The target is a bacterial nucleoside 2-deoxyribosyltransferase.

Target sequence: MSRARYVEAPEEYTGPGPAIFLAGGIQECPDWQAEASAALADLDAVVLNPRRAAFPAHDPQAEEQQVAWESCHLHRATVVLFWFAASPSHQPIALYELGMMAAGAKPLAVGAEPGYARRNNVICQLQHARPALTVRTSLAETIADVRKVLA

Starting minibinder: MRRRRRREDLSDEDEDEVIDLAFKFAFYFASNRDDDGTEEFFRPARSRLRYFLPDDEFRQFEKREKFFLKR

Folding the sequences together gives this model.
């Protein structure tokens, strides 16, 4: 029973909430965003996915447009799901976004694979920034936290 | 051809420190929305990020910083 709306960059979404932003690694990372979108599909919510099926790498304005889209939709989200997949990348952009969002009050659900190299750092820094937040080990648990926020 | 400066001198500890700095920079930057007196942190932190990160990643940090300041 699919109820969720799905919006992928660069499409702007200004409609009703709740909105779930899928933050985390894209390059050199599994398409965990597709898995999360599917797992959230039964919710009466919109899933905001920054991972594009076809990024126009030839377009010199694409990077600026992508950053603008992400900044706007992180602001509009009801809850941000952060997932740190194990990958060759340490995902510094995702860590930057997490630091920015942790400074505010927006609900976050955060998970990191045991194989993500900076997992313990994420845990330690969030103990100070968001002491009530538990960093999960699986994507499924992280998605369950999103559901709890929206319940 | 992108080349990281001083990759041959980069230790595992140095790389970890720079990656962890991305979170700290963003957190303190977002926590201090007005211009503040914390330049003693931001200037050297930005210099380390610029020195150690690939140009494309550092460019993305700069762009996100600019969008945040517009709010």
């Amino acid at each position: 029973m699919s109820r969720a709306r799905y919006v992928e960059a660069p499409e702007e979404y200004t409609g009703p909430g709740p909105a779930i932003f899928l933050a985390g690694g894209i390059q050199e990372c599994p398409d965990w965003q597709a898995e999360a979108s599917a797992a959230l599909a039964d919710l009466d919510a919109v899933v905001l996915n920054p991972r594009r099926a076809a990024f126009p790498a030839h377009d010199p304005q694409a990077e600026e447009q992508q950053v603008a889209w992400e900044s706007c939709h992180l602001h509009r989200a009801t809850v941000v799901l952060f997932w740190f997949a194990a990958s060759p990348s340490h995902q510094p952009i995702a860590l930057y976004e997490l630091g920015m969002m942790a400074a505010g009050a927006k609900p976050l659900a955060v998970g990191a694979e045991p194989g993500y190299a900076r997992r313990n750092n994420v845990i330690c820094q969030l103990q100070h920034a968001r002491p009530a937040l538990t960093v999960r080990t699986s994507l499924a648990e992280t998605i369950a936290d999103v559901r709890k926020v929206l319940a | 051809m992108r080349r990281r400066r001083r990759r041959e001198d980069l230790s595992d500890e140095d790389e970890d420190e720079v990656i962890d700095l991305a979170f700290k920079f963003a957190f303190y930057f977002a926590s201090n929305r007005d211009d503040d007196g914390t330049e003693e942190f931001f200037r050297p932190a930005r210099s380390r990020l610029r020195y150690f990160l690939p140009d494309d990643e550092f460019r993305q940090f700069e762009k996100r910083e600019k969008f945040f300041l517009k709010r």

All structures and binding effects described here were predicted by computer, not measured.

The first variant changed the binder's isoleucine 19 to aspartate and phenylalanine 67 to lysine. Ile19, in helix 1, had rested against the target's His90, Pro92 and Arg118, and Phe67, in helix 3, against its Val67, Ala68 and Ser71. Predicted affinity decreased sharply, and the starting design remained the baseline. No reliable complex emerged, perhaps because charges had replaced nonpolar packing on both helices.

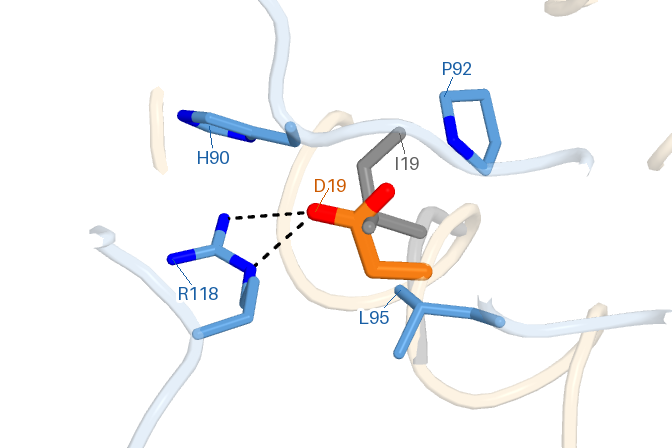
Isoleucine 19 to aspartate near His90, Pro92, Leu95 and Arg118, with the old side chain gray, the new one orange and target residues blue. The close-ups each come from a single predicted structure, whose polar contacts are dashed; the text follows the consensus of the predictions, so the two can differ.

Next came alanine 22 to valine and serine 31 to arginine. Ala22 had only grazed the target's Pro92, Leu95 and Tyr96, and Ser31 its Ala103. The variant was predicted to bind better and became the baseline. Val22 now packed against Leu95 and Tyr96, and Arg31 against Ala103, so either may have filled space that a smaller residue had left empty.

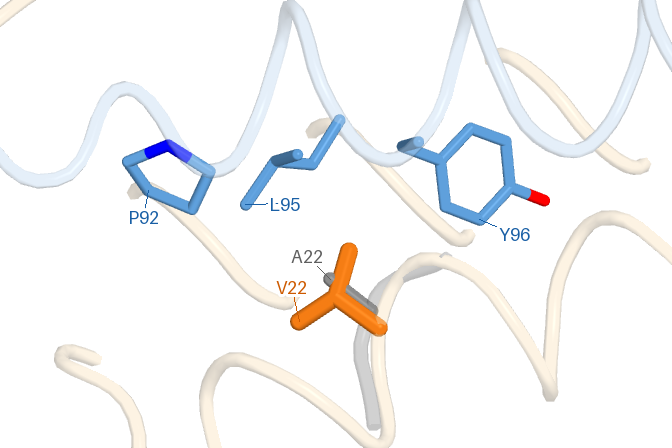
Alanine 22 to valine beside the target's Pro92, Leu95 and Tyr96.

Phenylalanine 23 to methionine was paired with lysine 63 to arginine. Phe23 had sat among the target's Leu98, Gly99, Ala102, Gln125 and Leu126, while Lys63 formed salt bridges with its Glu63 and Glu64. The predicted effect was strongly negative. Both substitutions look mild, and without a dependable structure neither could be singled out.

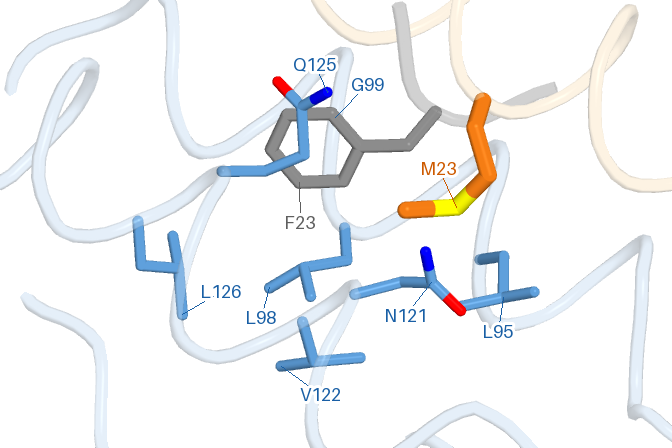
Phenylalanine 23 to methionine among the target's Leu95, Leu98, Gly99, Gln125 and Leu126.

Another variant combined arginine 3 to phenylalanine with arginine 64 to glutamate. Arg3, in a loop, had no lasting contact, whereas Arg64 lay against the target's Val67 and Tyr96 and formed salt bridges with its Glu70 and Glu97. This ranked far worse. Position 3 stayed out of contact, and the binder's new glutamate still packed but sat close to both acids. Attraction had probably turned into repulsion.

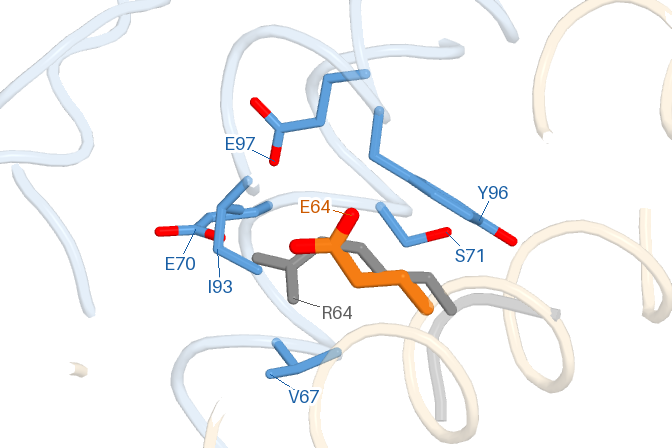
Arginine 64 to glutamate near the target's Val67, Glu70, Tyr96 and Glu97.

Arginine 6 to methionine came with alanine 26 to arginine. Arg6 had made no regular contact, and Ala26 had nestled against the target's Tyr96, Gly99 and Met100. Predicted affinity decreased steeply, and the binder could not be placed with confidence. An alanine facing a glycine lets helices approach closely, so there may have been no room for arginine.

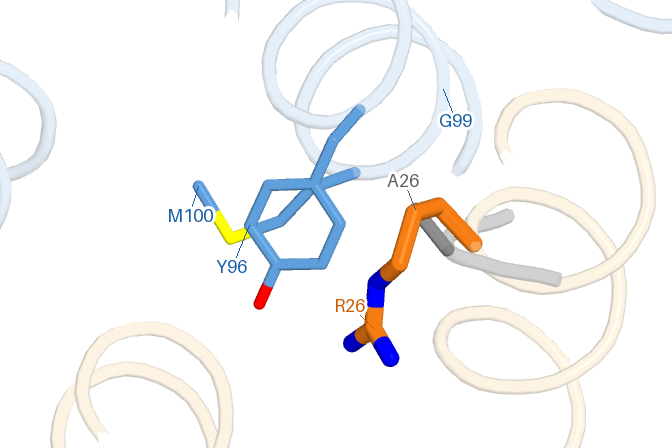
Alanine 26 to arginine opposite the target's Tyr96, Gly99 and Met100.

Four mutations followed together: arginine 3 to asparagine, valine 22 to leucine, phenylalanine 61 to tyrosine and lysine 63 to glutamine. Arg3 was free of the target, Val22 touched its Leu95 and Tyr96, Phe61 its Pro92, Ile93 and Tyr96, and Lys63 paired with its Glu63 and Glu64. The variant was predicted to bind much worse. Leu22 packed only on Pro92, Tyr61 lost that proline, and the neutral glutamine gave up the salt bridges. Poorer fit and lost charge pairing could both have contributed.

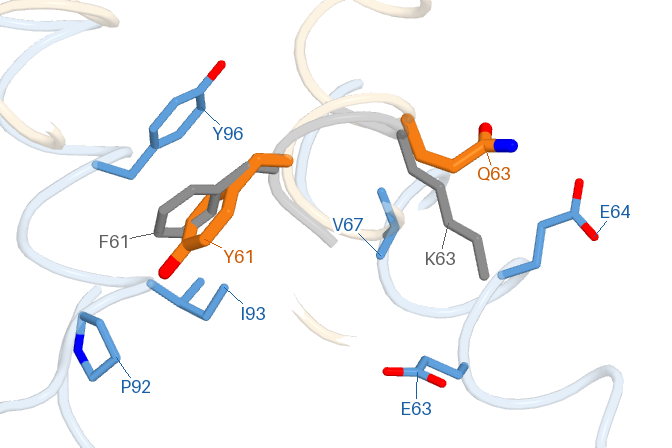
Phenylalanine 61 to tyrosine and lysine 63 to glutamine, with the target's Glu63, Glu64, Pro92, Ile93 and Tyr96.

The next variant changed phenylalanine 27 to leucine, glutamine 60 to arginine, phenylalanine 61 to isoleucine and phenylalanine 67 to isoleucine. On the target, Phe27 had covered Gly99, Ala102, Ala103 and Ala129, and Gln60 had touched Glu63 and Ile93. Phe61 had met Pro92, Ile93 and Tyr96, and Phe67 had met Val67, Ala68 and Ser71. Predicted affinity increased, and all four mutations entered the baseline.

The contacts changed little, though Ile61 no longer reached Pro92 and the binder's Val22 now did. Smaller aliphatic side chains may have seated better, or Arg60 may have suited the acidic surroundings, but the contacts did not settle which.

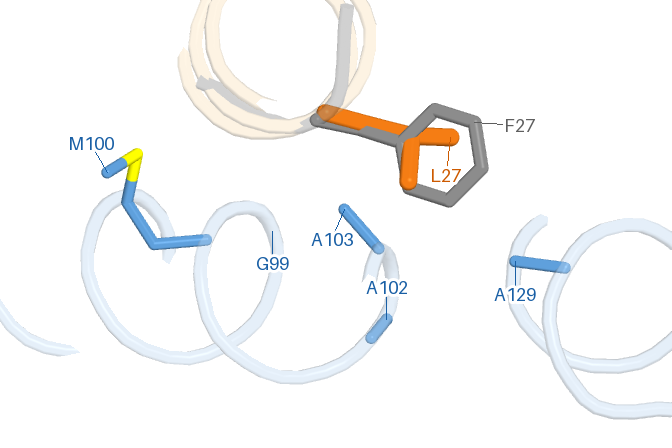
Phenylalanine 27 to leucine over the target's Gly99, Ala102, Ala103 and Ala129.

Leucine 27 to asparagine was then tried with arginine 31 to glutamine. Leu27 had spanned the target's Gly99, Ala102, Ala103 and Ala129, and Arg31 had leaned on Ala103. The pair ranked worse. Gln31 kept its contact, while Asn27 hydrogen-bonded to the backbone of Gly99 but left the alanines. That bond was probably a poor trade for covering a nonpolar patch.

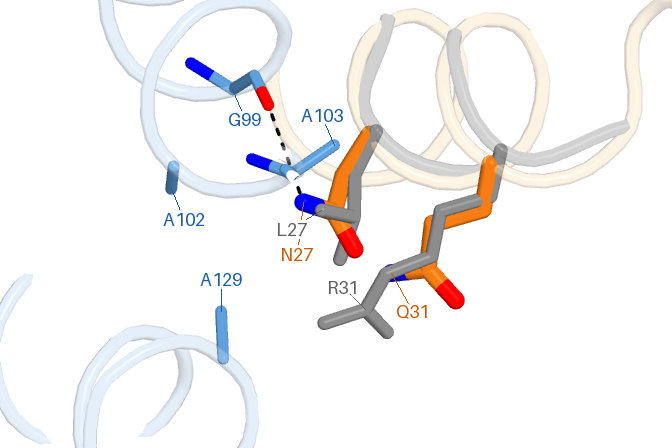
Leucine 27 to asparagine and arginine 31 to glutamine near the target's Gly99, Ala102, Ala103 and Ala129.

Glutamate 15 to aspartate accompanied alanine 30 to phenylalanine. Glu15 had hydrogen-bonded to the target's His90, and Ala30 had touched its Met100. Here the predicted effect was large and negative. The shorter Asp15 lost its hold, and although Phe30 reached Tyr96 as well as Met100, the binder's Ala26 lost contact with Met100. The ring may have wedged apart a close fit.

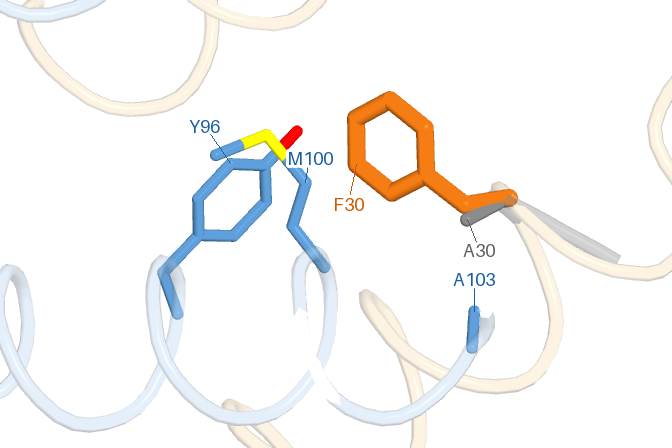
Alanine 30 to phenylalanine beside the target's Tyr96, Met100 and Ala103.

Isoleucine 19 to valine was combined with alanine 26 to tyrosine. Ile19 had packed against the target's His90 and Arg118, and Ala26 against its Tyr96, Gly99 and Met100. The result ranked far worse and gave no trustworthy binding geometry. As with arginine earlier, bulk at position 26 was the likely problem, although shortening residue 19 could also have cost something.

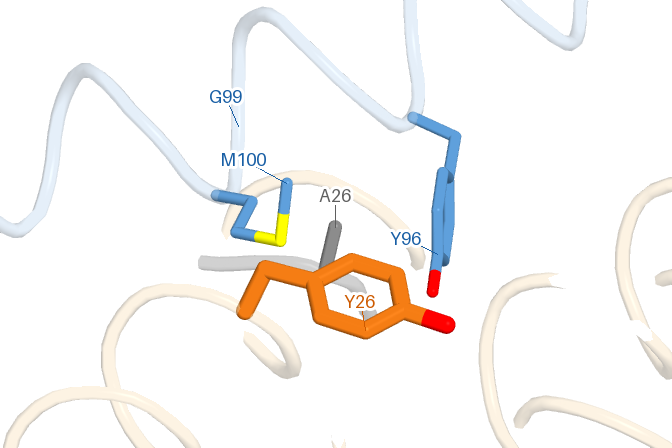
Alanine 26 to tyrosine opposite the target's Tyr96, Gly99 and Met100.

Aspartate 16 to arginine and arginine 64 to isoleucine came next. Asp16 had formed a salt bridge with the target's Arg118, and Arg64 had paired with its Glu70 and Glu97 while lying on Val67 and Tyr96. Predicted affinity decreased. Arg16 now faced a like charge, and Ile64 made only nonpolar contacts, with Tyr96 and Met100. The binder's Arg60 picked up Glu70, apparently not enough to compensate.

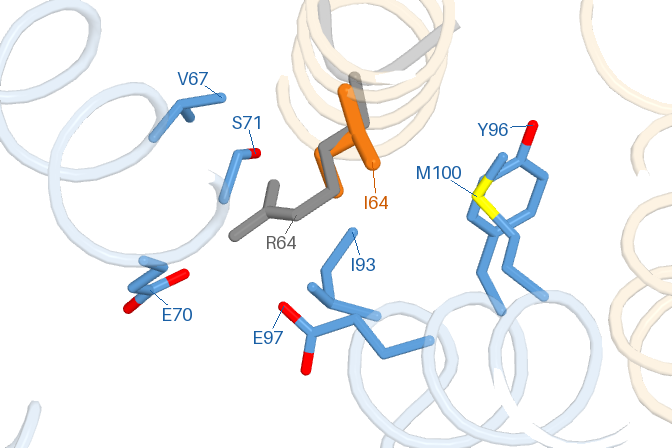
Arginine 64 to isoleucine near the target's Glu70, Tyr96, Glu97 and Met100.

Phenylalanine 23 to methionine returned, this time with phenylalanine 29 to leucine. Phe23 had contacted the target's Leu98, Gly99, Gln125 and Leu126, while Phe29 only brushed its Tyr96 and Met100. This variant was predicted to bind better, and both mutations were carried forward. Met23 traded Gly99 for Leu95, and Leu29 stayed at the margin. A flexible side chain may fit this leucine-rich pocket well. The result also cast suspicion on arginine 63, methionine's earlier partner, though the baseline had since changed.

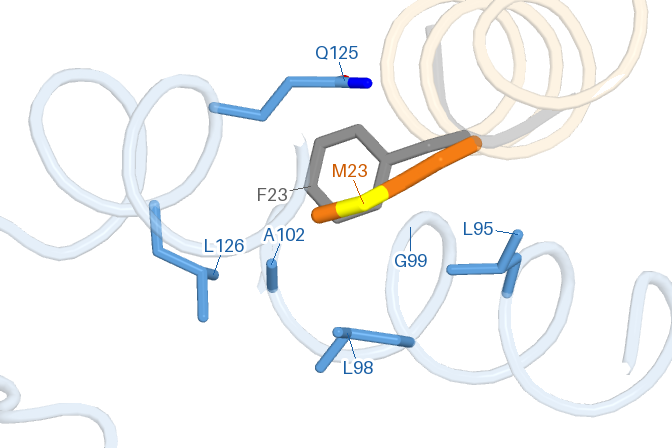
Phenylalanine 23 to methionine among the target's Leu95, Leu98, Gln125 and Leu126.

Lysine 63 to arginine was then paired with arginine 64 to methionine. Lys63 had formed a salt bridge with the target's Glu63 and touched its Val67. Arg64 had bridged to Glu70 and Glu97 and packed against Val67, Ile93 and Tyr96. Predicted affinity decreased greatly. Both new side chains still packed, but neither formed a salt bridge, and the binder's Arg59 also let go of Glu63. This disruption probably outweighed a new pairing of Arg60 with Glu70.

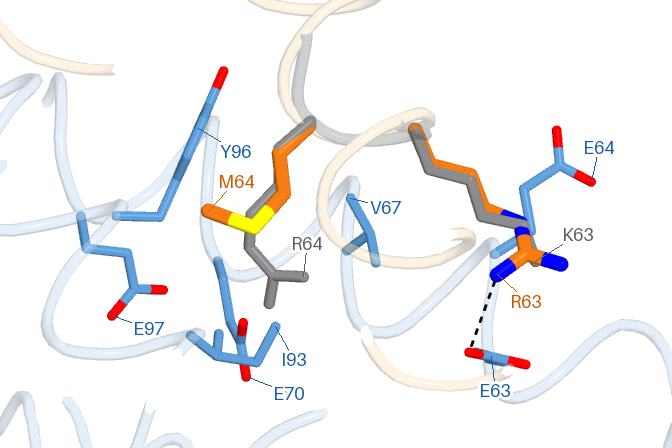
Lysine 63 to arginine and arginine 64 to methionine near the target's Glu63, Glu64, Val67, Glu70 and Glu97.

Arginine 64 to methionine was also tested with lysine 24 to glutamate. Arg64 had the same acidic and nonpolar partners, while Lys24 touched the target's Gln125 and shared a backbone hydrogen bond with it. The variant ranked worse. Glu24 kept the hydrogen bond but not the packing, and Met64 packed much as arginine had, without the salt bridges. The milder decline suggested that arginine 63 had added to the previous loss.

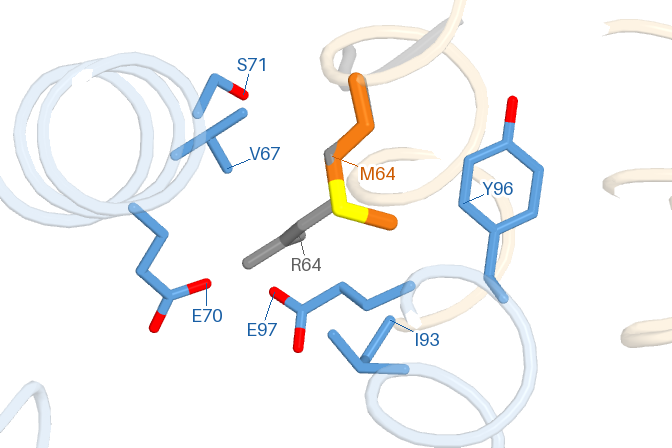
Arginine 64 to methionine near the target's Val67, Glu70, Ile93, Tyr96 and Glu97.

Valine 22 to tyrosine came with arginine 31 to phenylalanine. Val22 had fitted against the target's Pro92, Leu95 and Tyr96, and Arg31 against its Ala103. The design was predicted to bind far worse, with no convincing complex. Leucine at position 22 had also accompanied a large drop, so the space may hold little more than valine, though neither mutation was tested alone.

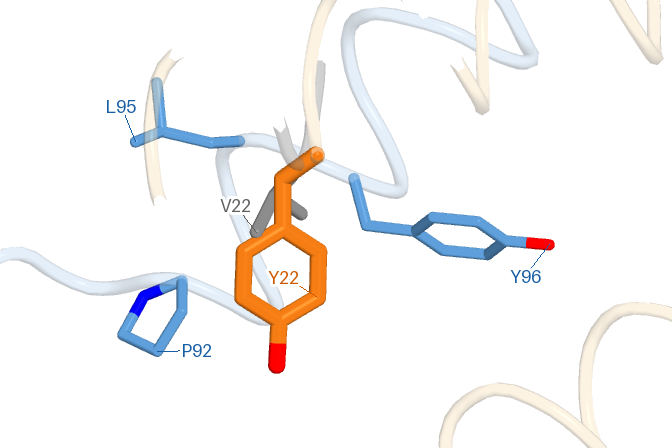
Valine 22 to tyrosine beside the target's Pro92, Leu95 and Tyr96.

The following variant changed aspartate 16 to tyrosine and leucine 27 to tyrosine. Asp16 had paired with the target's Arg118, and Leu27 had covered its Gly99, Ala102, Ala103 and Ala129. Predicted affinity was essentially unchanged, and the baseline stayed. Tyr16 replaced the salt bridge with packing against His90, Ala117 and Arg118, while Tyr27 covered the same patch as leucine. Both sites seemed to have room for a ring, although opposing effects could have cancelled.

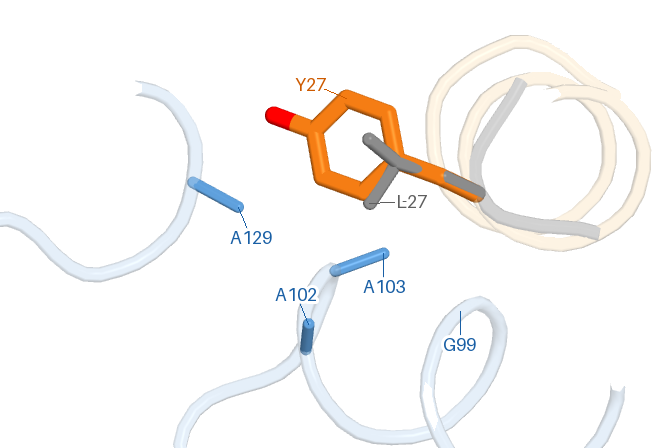
Leucine 27 to tyrosine over the target's Gly99, Ala102, Ala103 and Ala129.

Lysine 24 to serine was combined with lysine 63 to phenylalanine. Lys24 had contacted the target's Gln125, and Lys63 its Glu63 and Val67. The predicted effect was negative. Ser24 retained only the backbone hydrogen bond, and Phe63 lay against the target's Glu64 and Val67 with no charge to offer. Although the binder's Arg60 formed a salt bridge with Glu63, losing either lysine's contacts could explain the decrease.

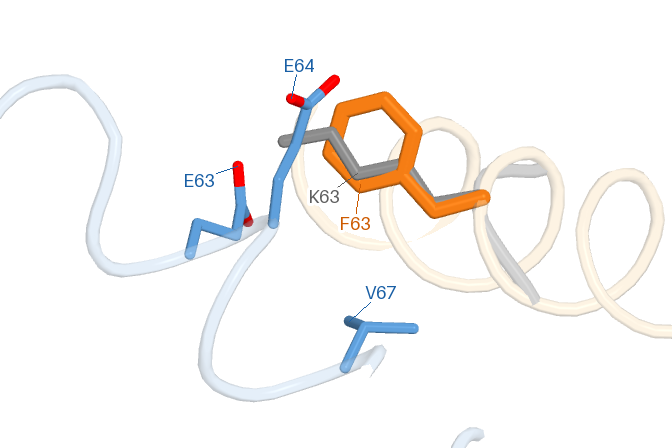
Lysine 63 to phenylalanine near the target's Glu63, Glu64 and Val67.

Another variant carried leucine 27 to serine, glutamate 57 to valine, arginine 60 to lysine and arginine 64 to valine. Leu27 had covered the target's alanine patch, Glu57 had touched its Pro92, Arg60 its Glu63 and Ile93, and Arg64 had paired with its Glu70 and Glu97. It ranked much worse, and its placement was uncertain. A small polar residue at 27 and an uncharged one at 64 both echoed earlier losses, making them the likeliest causes.

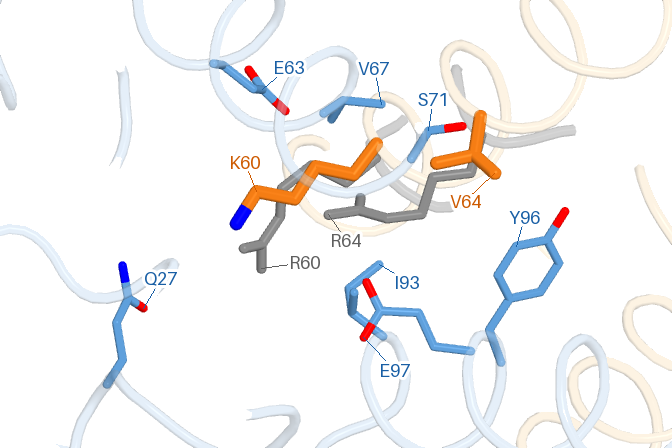
Arginine 64 to valine and arginine 60 to lysine near the target's Glu63, Val67, Ile93, Tyr96 and Glu97.

Threonine 38 to tyrosine and proline 44 to arginine both fell in helix 2, where neither original residue made lasting contact with the target. Predicted affinity increased, and this became the baseline. The new side chains also stayed clear of the target, so direct contacts did not explain the gain. Elsewhere, the binder's Met23 reached the target's Val122, and Arg31 hydrogen-bonded to the backbone of Ala129. Removing a proline may have steadied the helix and helped position its neighbors.

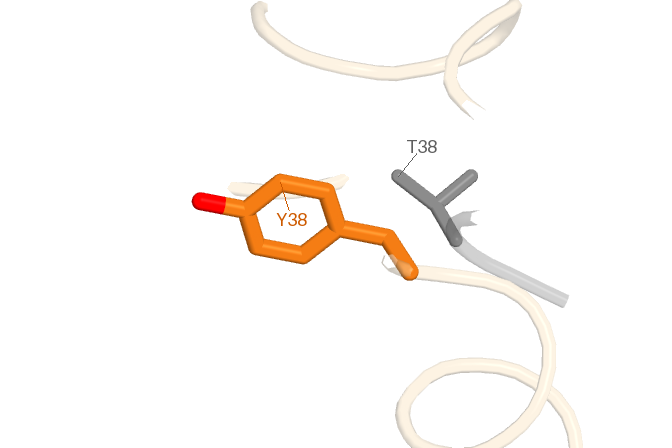
Threonine 38 to tyrosine, with no target residue near enough to be drawn.

That variant was the best overall. It ranked far better than the starting design and had a confidently predicted interface.

Final sequence: MRRRRRREDLSDEDEDEVIDLVMKFALYLARNRDDDGYEEFFRRARSRLRYFLPDDEFRRIEKREKIFLKR

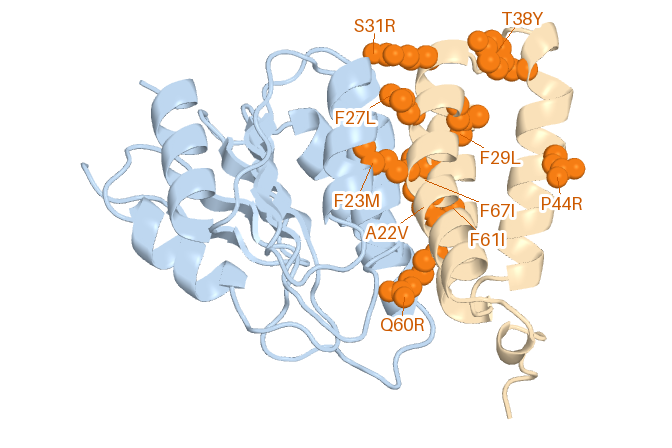
The final complex, with the target pale blue, the binder pale orange and side chains that differ from the start as orange spheres.

Because mutations always came in groups, the preferences at individual positions are inferences. Along the binder's helix 1, the predictions favor nonpolar side chains matched to the available space: valine at 22 against the target's Pro92, Leu95 and Tyr96, methionine at 23 in the pocket lined by Leu95, Leu98 and Leu126, and leucine or an aromatic residue at 27 over the alanine patch. Positions 26 and 30, facing the target's Gly99 and Met100 region, appear to need something as small as alanine. Nearby, the best design keeps Ile19 against the target's His90 and Arg118, Asp16 and Asp20 paired with Arg118, and Arg31 on Ala103, although tyrosine appears tolerable at 16.

Along helix 3, the predictions favor positive charge facing the target's Glu63, Glu70 and Glu97, especially arginine at 64 and lysine at 63, with arginines at 59 and 60 alongside. Isoleucines at 61 and 67 supply nonpolar packing around them. The predictions argue against bulk at 22, 26 or 30, small polar residues at 27, charges at 19 and 67, arginine at 63, and any loss or reversal of the charge at 64.